# Editing an antibody Fv against a DUF3866 family protein

The target, a DUF3866 family protein from Promicromonosporaceae, possibly a single domain of it: MITWRTATVVSHAKAWTGAQELNVKLHTPLPGRPDDPHATVRALAYTQLVGTPHPGDHVLLNVSALARGLGTGGYALVVGLGQDSVAGP

The starting antibody Fv: VH: QVQLVQSGAEVRKPGASVKVSCKASGDTFNEGAISWVRQAPGQGLEWMGGIFLLPNIPNYAQAFQGRVTITANESTSTAYMELSSLRSEDTAIYYCARGHDLNYLIIYWGAGTLVTVSS VL: DIQMTQSPSTLSASIGDRVTITCRASEGDDDFFAWYQQKPGKAPKLLIYKASTLQSGAPSRFSGSGSGTDFTLTISSLQPDDFATYYCQQNDAIHATFGGGTKLEIK

Folding the sequences together gives this model.
Amino acid sequence: MITWRTATVVSHAKAWTGAQELNVKLHTPLPGRPDDPHATVRALAYTQLVGTPHPGDHVLLNVSALARGLGTGGYALVVGLGQDSVAGP
Amino acid sequence: QVQLVQSGAEVRKPGASVKVSCKASGDTFNEGAISWVRQAPGQGLEWMGGIFLLPNIPNYAQAFQGRVTITANESTSTAYMELSSLRSEDTAIYYCARGHDLNYLIIYWGAGTLVTVSS
Amino acid sequence: DIQMTQSPSTLSASIGDRVTITCRASEGDDDFFAWYQQKPGKAPKLLIYKASTLQSGAPSRFSGSGSGTDFTLTISSLQPDDFATYYCQQNDAIHATFGGGTKLEIK
Repeated sequence: MITWRTATVVSHAKAWTGAQELNVKLHTPLPGRPDDPHATVRALAYTQLVGTPHPGDHVLLNVSALARGLGTGGYALVVGLGQDSVAGP
Repeated sequence: QVQLVQSGAEVRKPGASVKVSCKASGDTFNEGAISWVRQAPGQGLEWMGGIFLLPNIPNYAQAFQGRVTITANESTSTAYMELSSLRSEDTAIYYCARGHDLNYLIIYWGAGTLVTVSS
Repeated sequence: DIQMTQSPSTLSASIGDRVTITCRASEGDDDFFAWYQQKPGKAPKLLIYKASTLQSGAPSRFSGSGSGTDFTLTISSLQPDDFATYYCQQNDAIHATFGGGTKLEIK
């Protein structure tokens, strides 16, 4: 089961060819983590798939791995860019 | 409960290729990573590469770039590693390795597959 | 790729000793740093992840510490079951690297 979250990009972190690490602020807490409702998490963007999100952008994340609660760490996956308030649904 | 079952031992001549399989059971096999790690006799562990199952993107160690191909098939819960242009120095035990997060941390290890390359 | 320097390569110690093993990573990240234990003829097993988090089922005498680029594995009181080879691992978003290993032998 895929768990989705929206988030705002806070900053860029390390970069590799084709991949950008981001720090993002979740709009809604991870399942089972209500004690951290506005967590900053690390996210990975494969730039050929989703481009390079910039600070202030809204992103759609797959957080399923983080949400499973296995506790080993890792990235959320950027799966899309959100539309700004300019466009509708 | 996750079990990684690897294909059997292989013997090859220099210049050939080998493909090792790794079937996961007790695992949804839809996210996280599979790594391939080898160990030559009396030597340390060497990470060859891995694949994130979602988004199905492989990454390879520089030493193996161009010789190794890592793939995965979600429907059969099986990962593969193919190593080409074999040399005697490629004689090693080849482990498949599994983690559940978007990282290359290894939680479960297969029992290993011995690949022997001899002239 | 990340370069790893693990020391010592071989360590002789007695039961009951406090043992330390060190790793230095060219590009460190605590979230993605781990220690593995391997006994002869067996696959490795995860011992510590996120630099200092003990894996479920690992004995409490094992601890990890360090941050940035320098990491340490400590065994507080060596037991017979601890004679093995230990590997550190640093990974990032696209690569992983093991240290060269430390063979822990009975003195």

The site centered on a target loop running from L70 to Y75. Around it lay a largely nonpolar patch (W16, L44, Y46, L49, L77) and the positive charges of K14, R42 and R68. The antibody's CDR-H3 ran along the loop, CDR-H2 covered part of the patch, and acidic side chains faced the charges.

The prefixes H: and L: mark the binder's heavy and light chains, each numbered sequentially, and unprefixed residues belong to the target. All structures and binding effects here were computed, and none was tested by experiment. Each variant was built on and compared with the incumbent, the best design up to that point.

1. We begin with H:E31H/H:N103L. H:E31, in CDR-H1, had a salt bridge with R68 and hydrogen bonds to N62 and the A65 backbone, while H:N103, in CDR-H3, bonded to the G73 backbone. In this variant, the binder's predicted hold on the target was weaker. The histidine lay against S64 and R68 and bonded to the M1 backbone, the leucine met Y75, and the whole binder shifted. Losing the original polar anchors probably cost more than the new contacts returned.

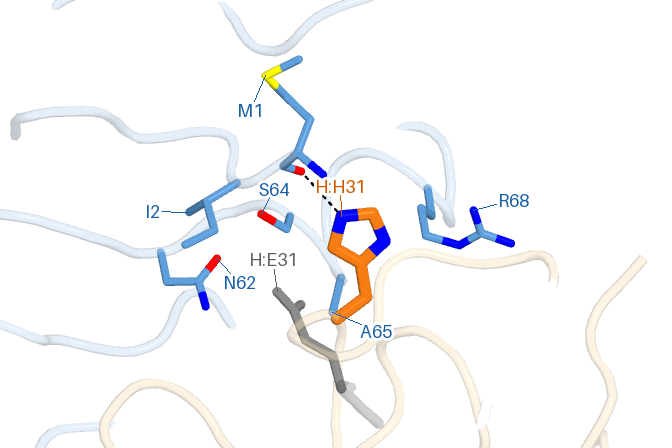
H:E31H near target N62, A65 and R68, with the old side chain gray, the new one orange and target residues blue. In every panel, a dashed line is a polar contact in that particular model; some don't hold up in repeat predictions, and the text doesn't count them.

2. Next came H:E31D/H:I57G, shortening the same glutamate and removing a CDR-H2 side chain that rested on Y46. Given these edits, the model expected diminished binding, so the starting design stayed. The aspartate kept the R68 salt bridge but neither hydrogen bond, and the glycine made no lasting contact. H:L102 also lost its backbone bond with Y75. Either edit could have been responsible.

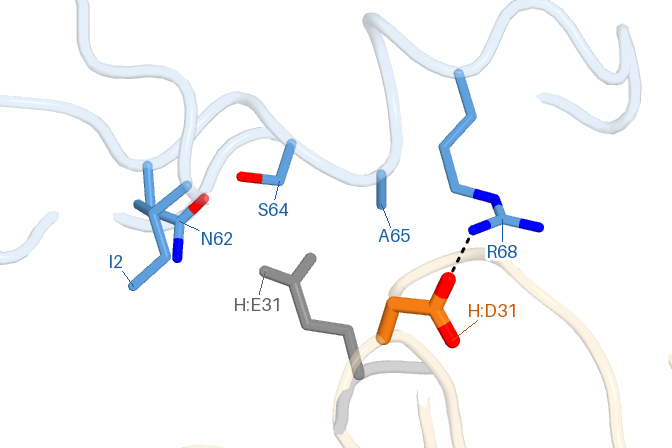
H:E31D beside target N62, A65 and R68.

3. H:H100L replaced a CDR-H3 histidine that touched L70 and bonded to R68 through its own backbone. With this edit adopted, the target was predicted to be held more tightly, and the variant became the incumbent. The backbone bond survived. A nonpolar side chain may suit the neighborhood of L70, but no new contact appeared to explain the gain.

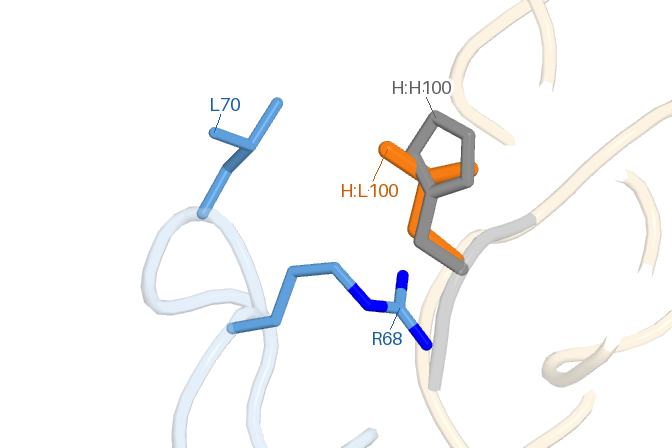
H:H100L with target R68 and L70.

4. H:D101E lengthened a CDR-H3 aspartate that hydrogen-bonded to T72 and the G73 backbone. In this variant, the modeled hold was essentially unchanged, and the edit was set aside. The glutamate kept those bonds, added one to the T72 backbone and reached A65 and L70, while H:I107 lost touch with T72. More contacts did not automatically make a better design.

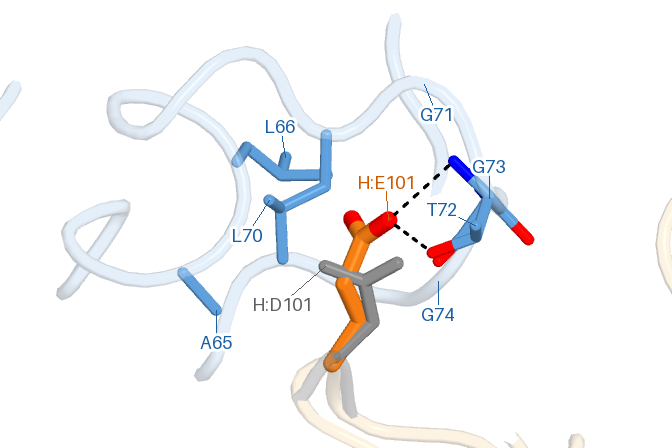
H:D101E among target A65, L70, T72 and G73.

5. H:E31D/H:D101E combined two edits we have met, at the acids facing N62 and R68 on one hand and T72 and G73 on the other. Given this pair, the model expected improved binding, and both were carried forward. H:D31 kept only the R68 salt bridge, and H:E101 settled into the loop as before. Since H:D101E alone had been neutral, the shorter acid at H:31 apparently helped, at least in this company, though the contacts did not show why.

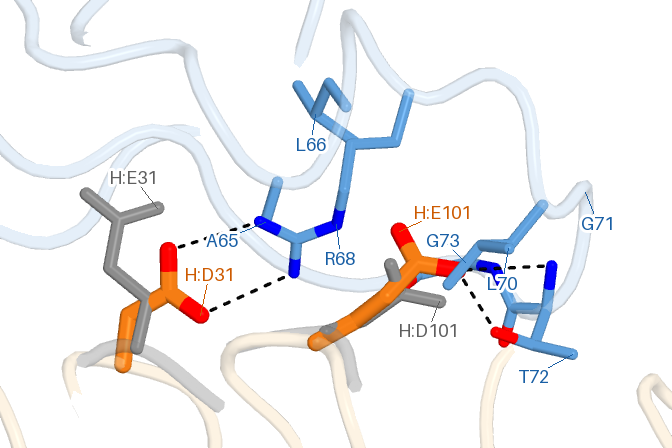
H:D101E and H:E31D with target A65, R68, T72 and G73.

6. H:L100Y/L:Y49V changed the leucine, which now touched L70 and still bonded to R68, and a framework tyrosine lying on T72. With these edits, the target was predicted to be held far more weakly. The new tyrosine lay against R68 and L70 without the backbone bond, and the valine still touched T72. H:L102 lost contact with L44. The bulky ring may have displaced CDR-H3, but the valine's share could not be separated.

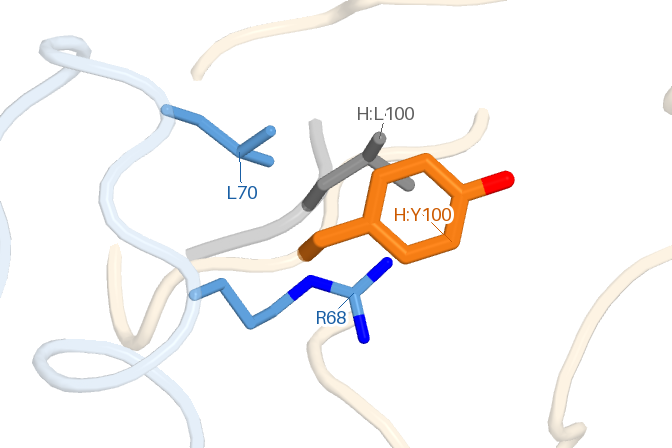
H:L100Y next to target R68 and L70.

7. H:F52L/L:Y49D altered a CDR-H2 phenylalanine that grazed L44 and Y46, along with the same tyrosine on T72. In this variant, the computed hold was much weaker. The leucine rested on Y46, but the aspartate had no stable partner, and H:E101 lost its bond to the T72 backbone. An unpaired charge beside the loop was one plausible cause, and the missing phenylalanine ring another.

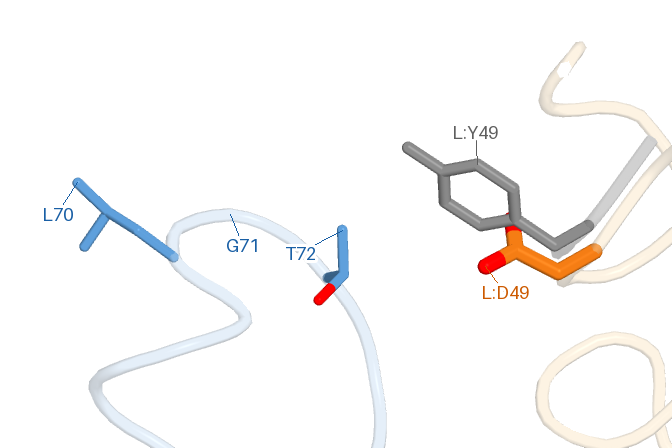
L:Y49D near target L70, G71 and T72.

8. H:L105T exchanged a CDR-H3 leucine that pressed against T72. Given this edit, the model expected diminished binding. The threonine still touched T72, and H:I107 regained contact there, but H:E101 slipped off L70. A smaller, more polar side chain probably covered T72 less well.

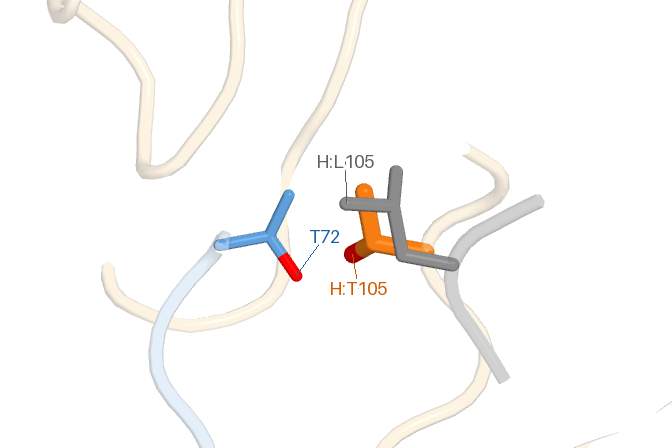
H:L105T against target T72.

9. H:D31E/H:I57K restored the glutamate in place of the aspartate paired with R68, and changed the isoleucine on Y46. With this pair, the target was predicted to be held more weakly. The glutamate bonded to S64 and the A65 backbone but had no salt bridge, while the lysine still lay on Y46. The lost ion pair, or a charge on the nonpolar patch, could have explained it.

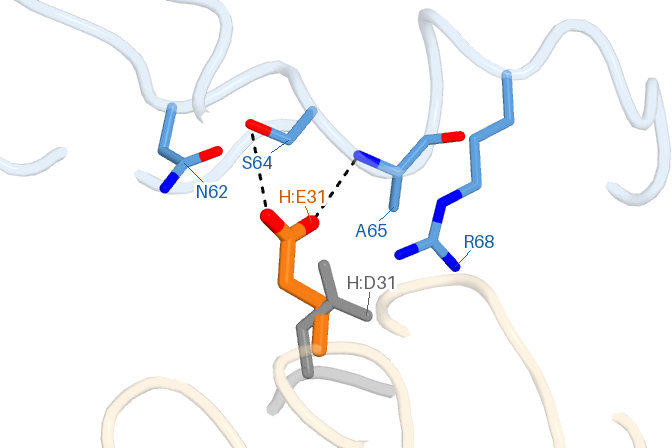
H:D31E near target S64, A65 and R68.

10. H:N103S/L:I94M changed an asparagine, now bonded to the T72 and G73 backbones, and a CDR-L3 isoleucine on W16. In this variant, the predicted hold was stronger, and it became the incumbent. The serine gave up those bonds and only brushed G74, while the methionine stayed on W16. A flexible methionine may fit the indole better, or a small serine may ease crowding, but neither edit was tried alone.

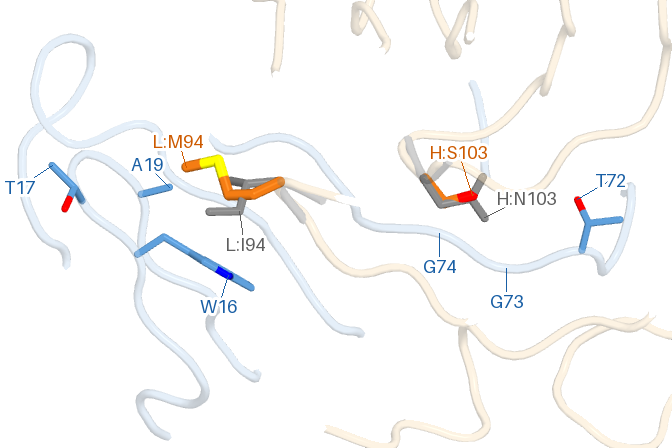
H:N103S and L:I94M with target W16, T72, G73 and G74.

11. H:I57D/L:K50R replaced the isoleucine on Y46 and a CDR-L2 lysine that touched T72 and bonded to the G71 backbone. Given these edits, the model expected diminished binding. The aspartate hardly reached Y46, H:P55 left L77, and the arginine kept T72 but lost the G71 bond. Poorer nonpolar cover would fit the earlier glycine and lysine at H:57, although each came with a second edit.

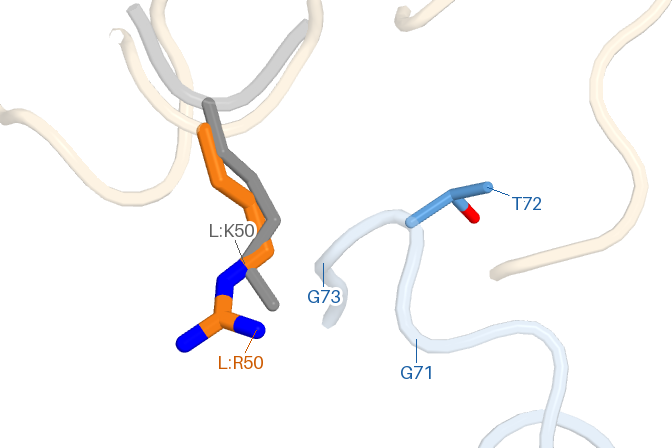
L:K50R beside target G71, T72 and G73.

12. H:L105T/H:I107Y changed two CDR-H3 residues, the leucine on T72 and an isoleucine just grazing it. With both in place, the target was predicted to be held more weakly. Neither new side chain kept a steady contact, and H:E101 and L:Y49 also lost hold of T72. The tyrosine did not rescue the threonine edit, seemingly because the cluster around T72 came apart.

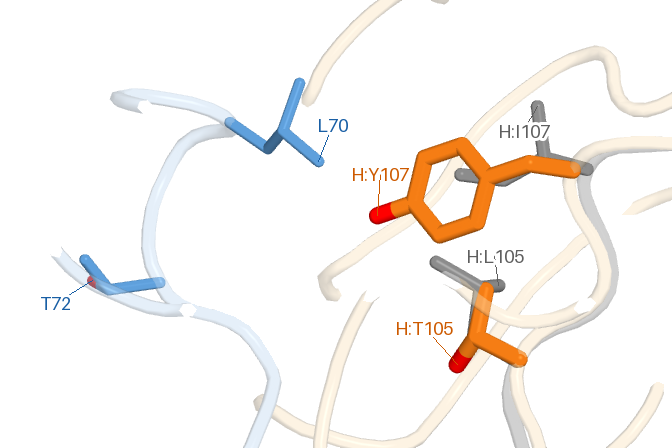
H:L105T and H:I107Y near target L70 and T72.

13. L:D31E/L:Y49N replaced a CDR-L1 aspartate salt-bridged to R42 and the tyrosine lying on G71 and T72. In this variant, the modeled hold was about the same, and the incumbent stayed. The glutamate only skimmed R42, while the asparagine kept contact with T72. Unless the edits offset each other, neither that salt bridge nor the ring was essential, perhaps because L:D29 also paired with R42.

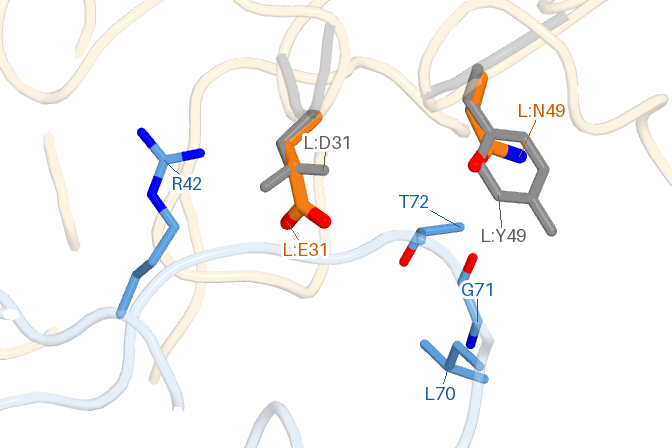
L:Y49N and L:D31E with target R42, G71 and T72.

14. L:F32Y added a hydroxyl to a CDR-L1 phenylalanine nestled against R42, G74 and Y75. Given this edit, the model expected diminished binding. The tyrosine touched the same residues, so the contacts offered no explanation. Possibly the hydroxyl was partly buried without a partner.

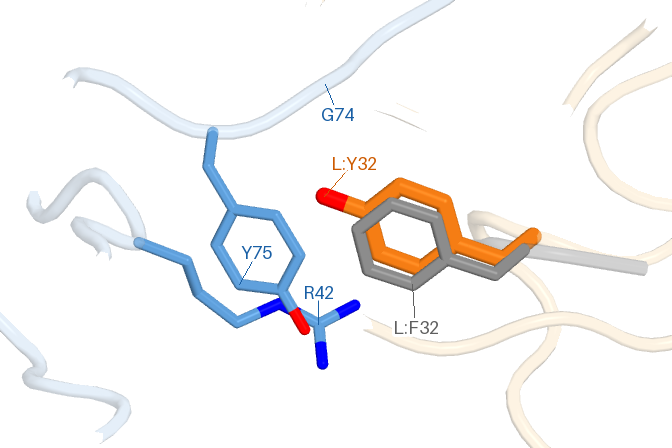
L:F32Y among target R42, G74 and Y75.

15. H:P55I replaced a CDR-H2 proline touching Y46, L49 and L77. With this edit, the target was predicted to be held more weakly. The isoleucine kept Y46 and L77 but missed L49, and elsewhere L:D29 lay close to the like-charged E21. Proline's compact, rigid ring probably shaped the loop to fit this patch.

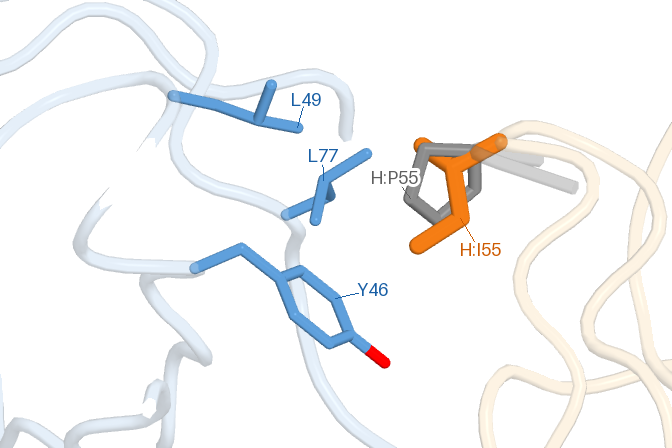
H:P55I against target Y46, L49 and L77.

16. L:F32E returned to the phenylalanine on R42, G74 and Y75. In this variant, the predicted hold was far weaker. The glutamate formed a salt bridge with R42 but abandoned G74 and Y75, and L:D31 lost its own bridge. The edit apparently traded one ion pair for another while sacrificing the ring's packing.

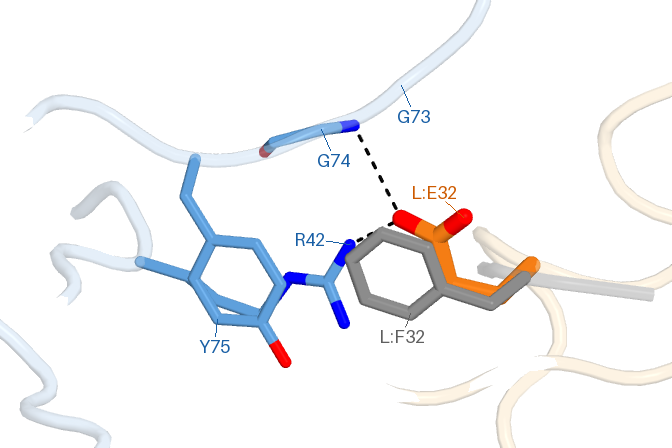
L:F32E with target R42, G74 and Y75.

The best design overall was variant 10, carrying H:E31D/H:H100L/H:D101E/H:N103S/L:I94M. It was predicted to bind far better than the start, with a confidently modeled interface.

Its sequence: VH: QVQLVQSGAEVRKPGASVKVSCKASGDTFNDGAISWVRQAPGQGLEWMGGIFLLPNIPNYAQAFQGRVTITANESTSTAYMELSSLRSEDTAIYYCARGLELSYLIIYWGAGTLVTVSS VL: DIQMTQSPSTLSASIGDRVTITCRASEGDDDFFAWYQQKPGKAPKLLIYKASTLQSGAPSRFSGSGSGTDFTLTISSLQPDDFATYYCQQNDAMHATFGGGTKLEIK

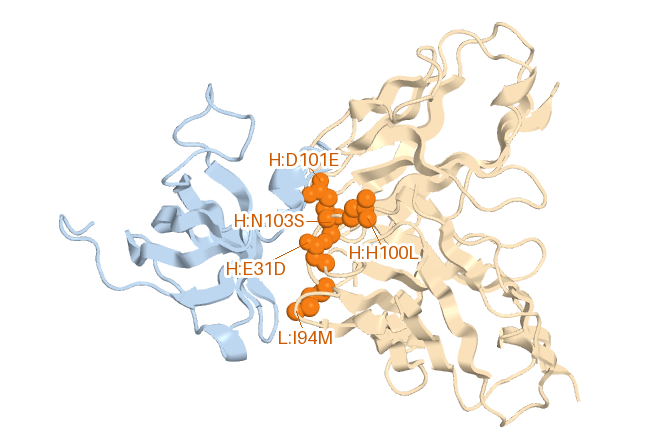
The whole final complex, with the target pale blue, the binder pale orange and side chains that differ from the start as orange spheres.

So what did this target want? The predictions favored a close fit around its loop, with leucine at H:100 beside L70, an acid at H:101 bonding to T72, leucine at H:105 covering T72, and phenylalanine at L:32 against G74 and Y75. On the nonpolar patch they favored proline at H:55 and, less certainly, isoleucine at H:57. H:L102, never edited, spanned L44, Y75 and L77. Serine at H:103 and methionine at L:94, on W16, were supported only as a pair.

The best design met the target's positive charges with acids: H:D31 for R68, L:D29 and L:D31 for R42, and L:E27 and L:D92 for K14. The predictions argued against polar groups at L:32 or H:105 and, from paired edits only, against glycine or a charge at H:57, tyrosine at H:100, and valine or aspartate at L:49. Above all, they discouraged giving up good packing to gain a salt bridge.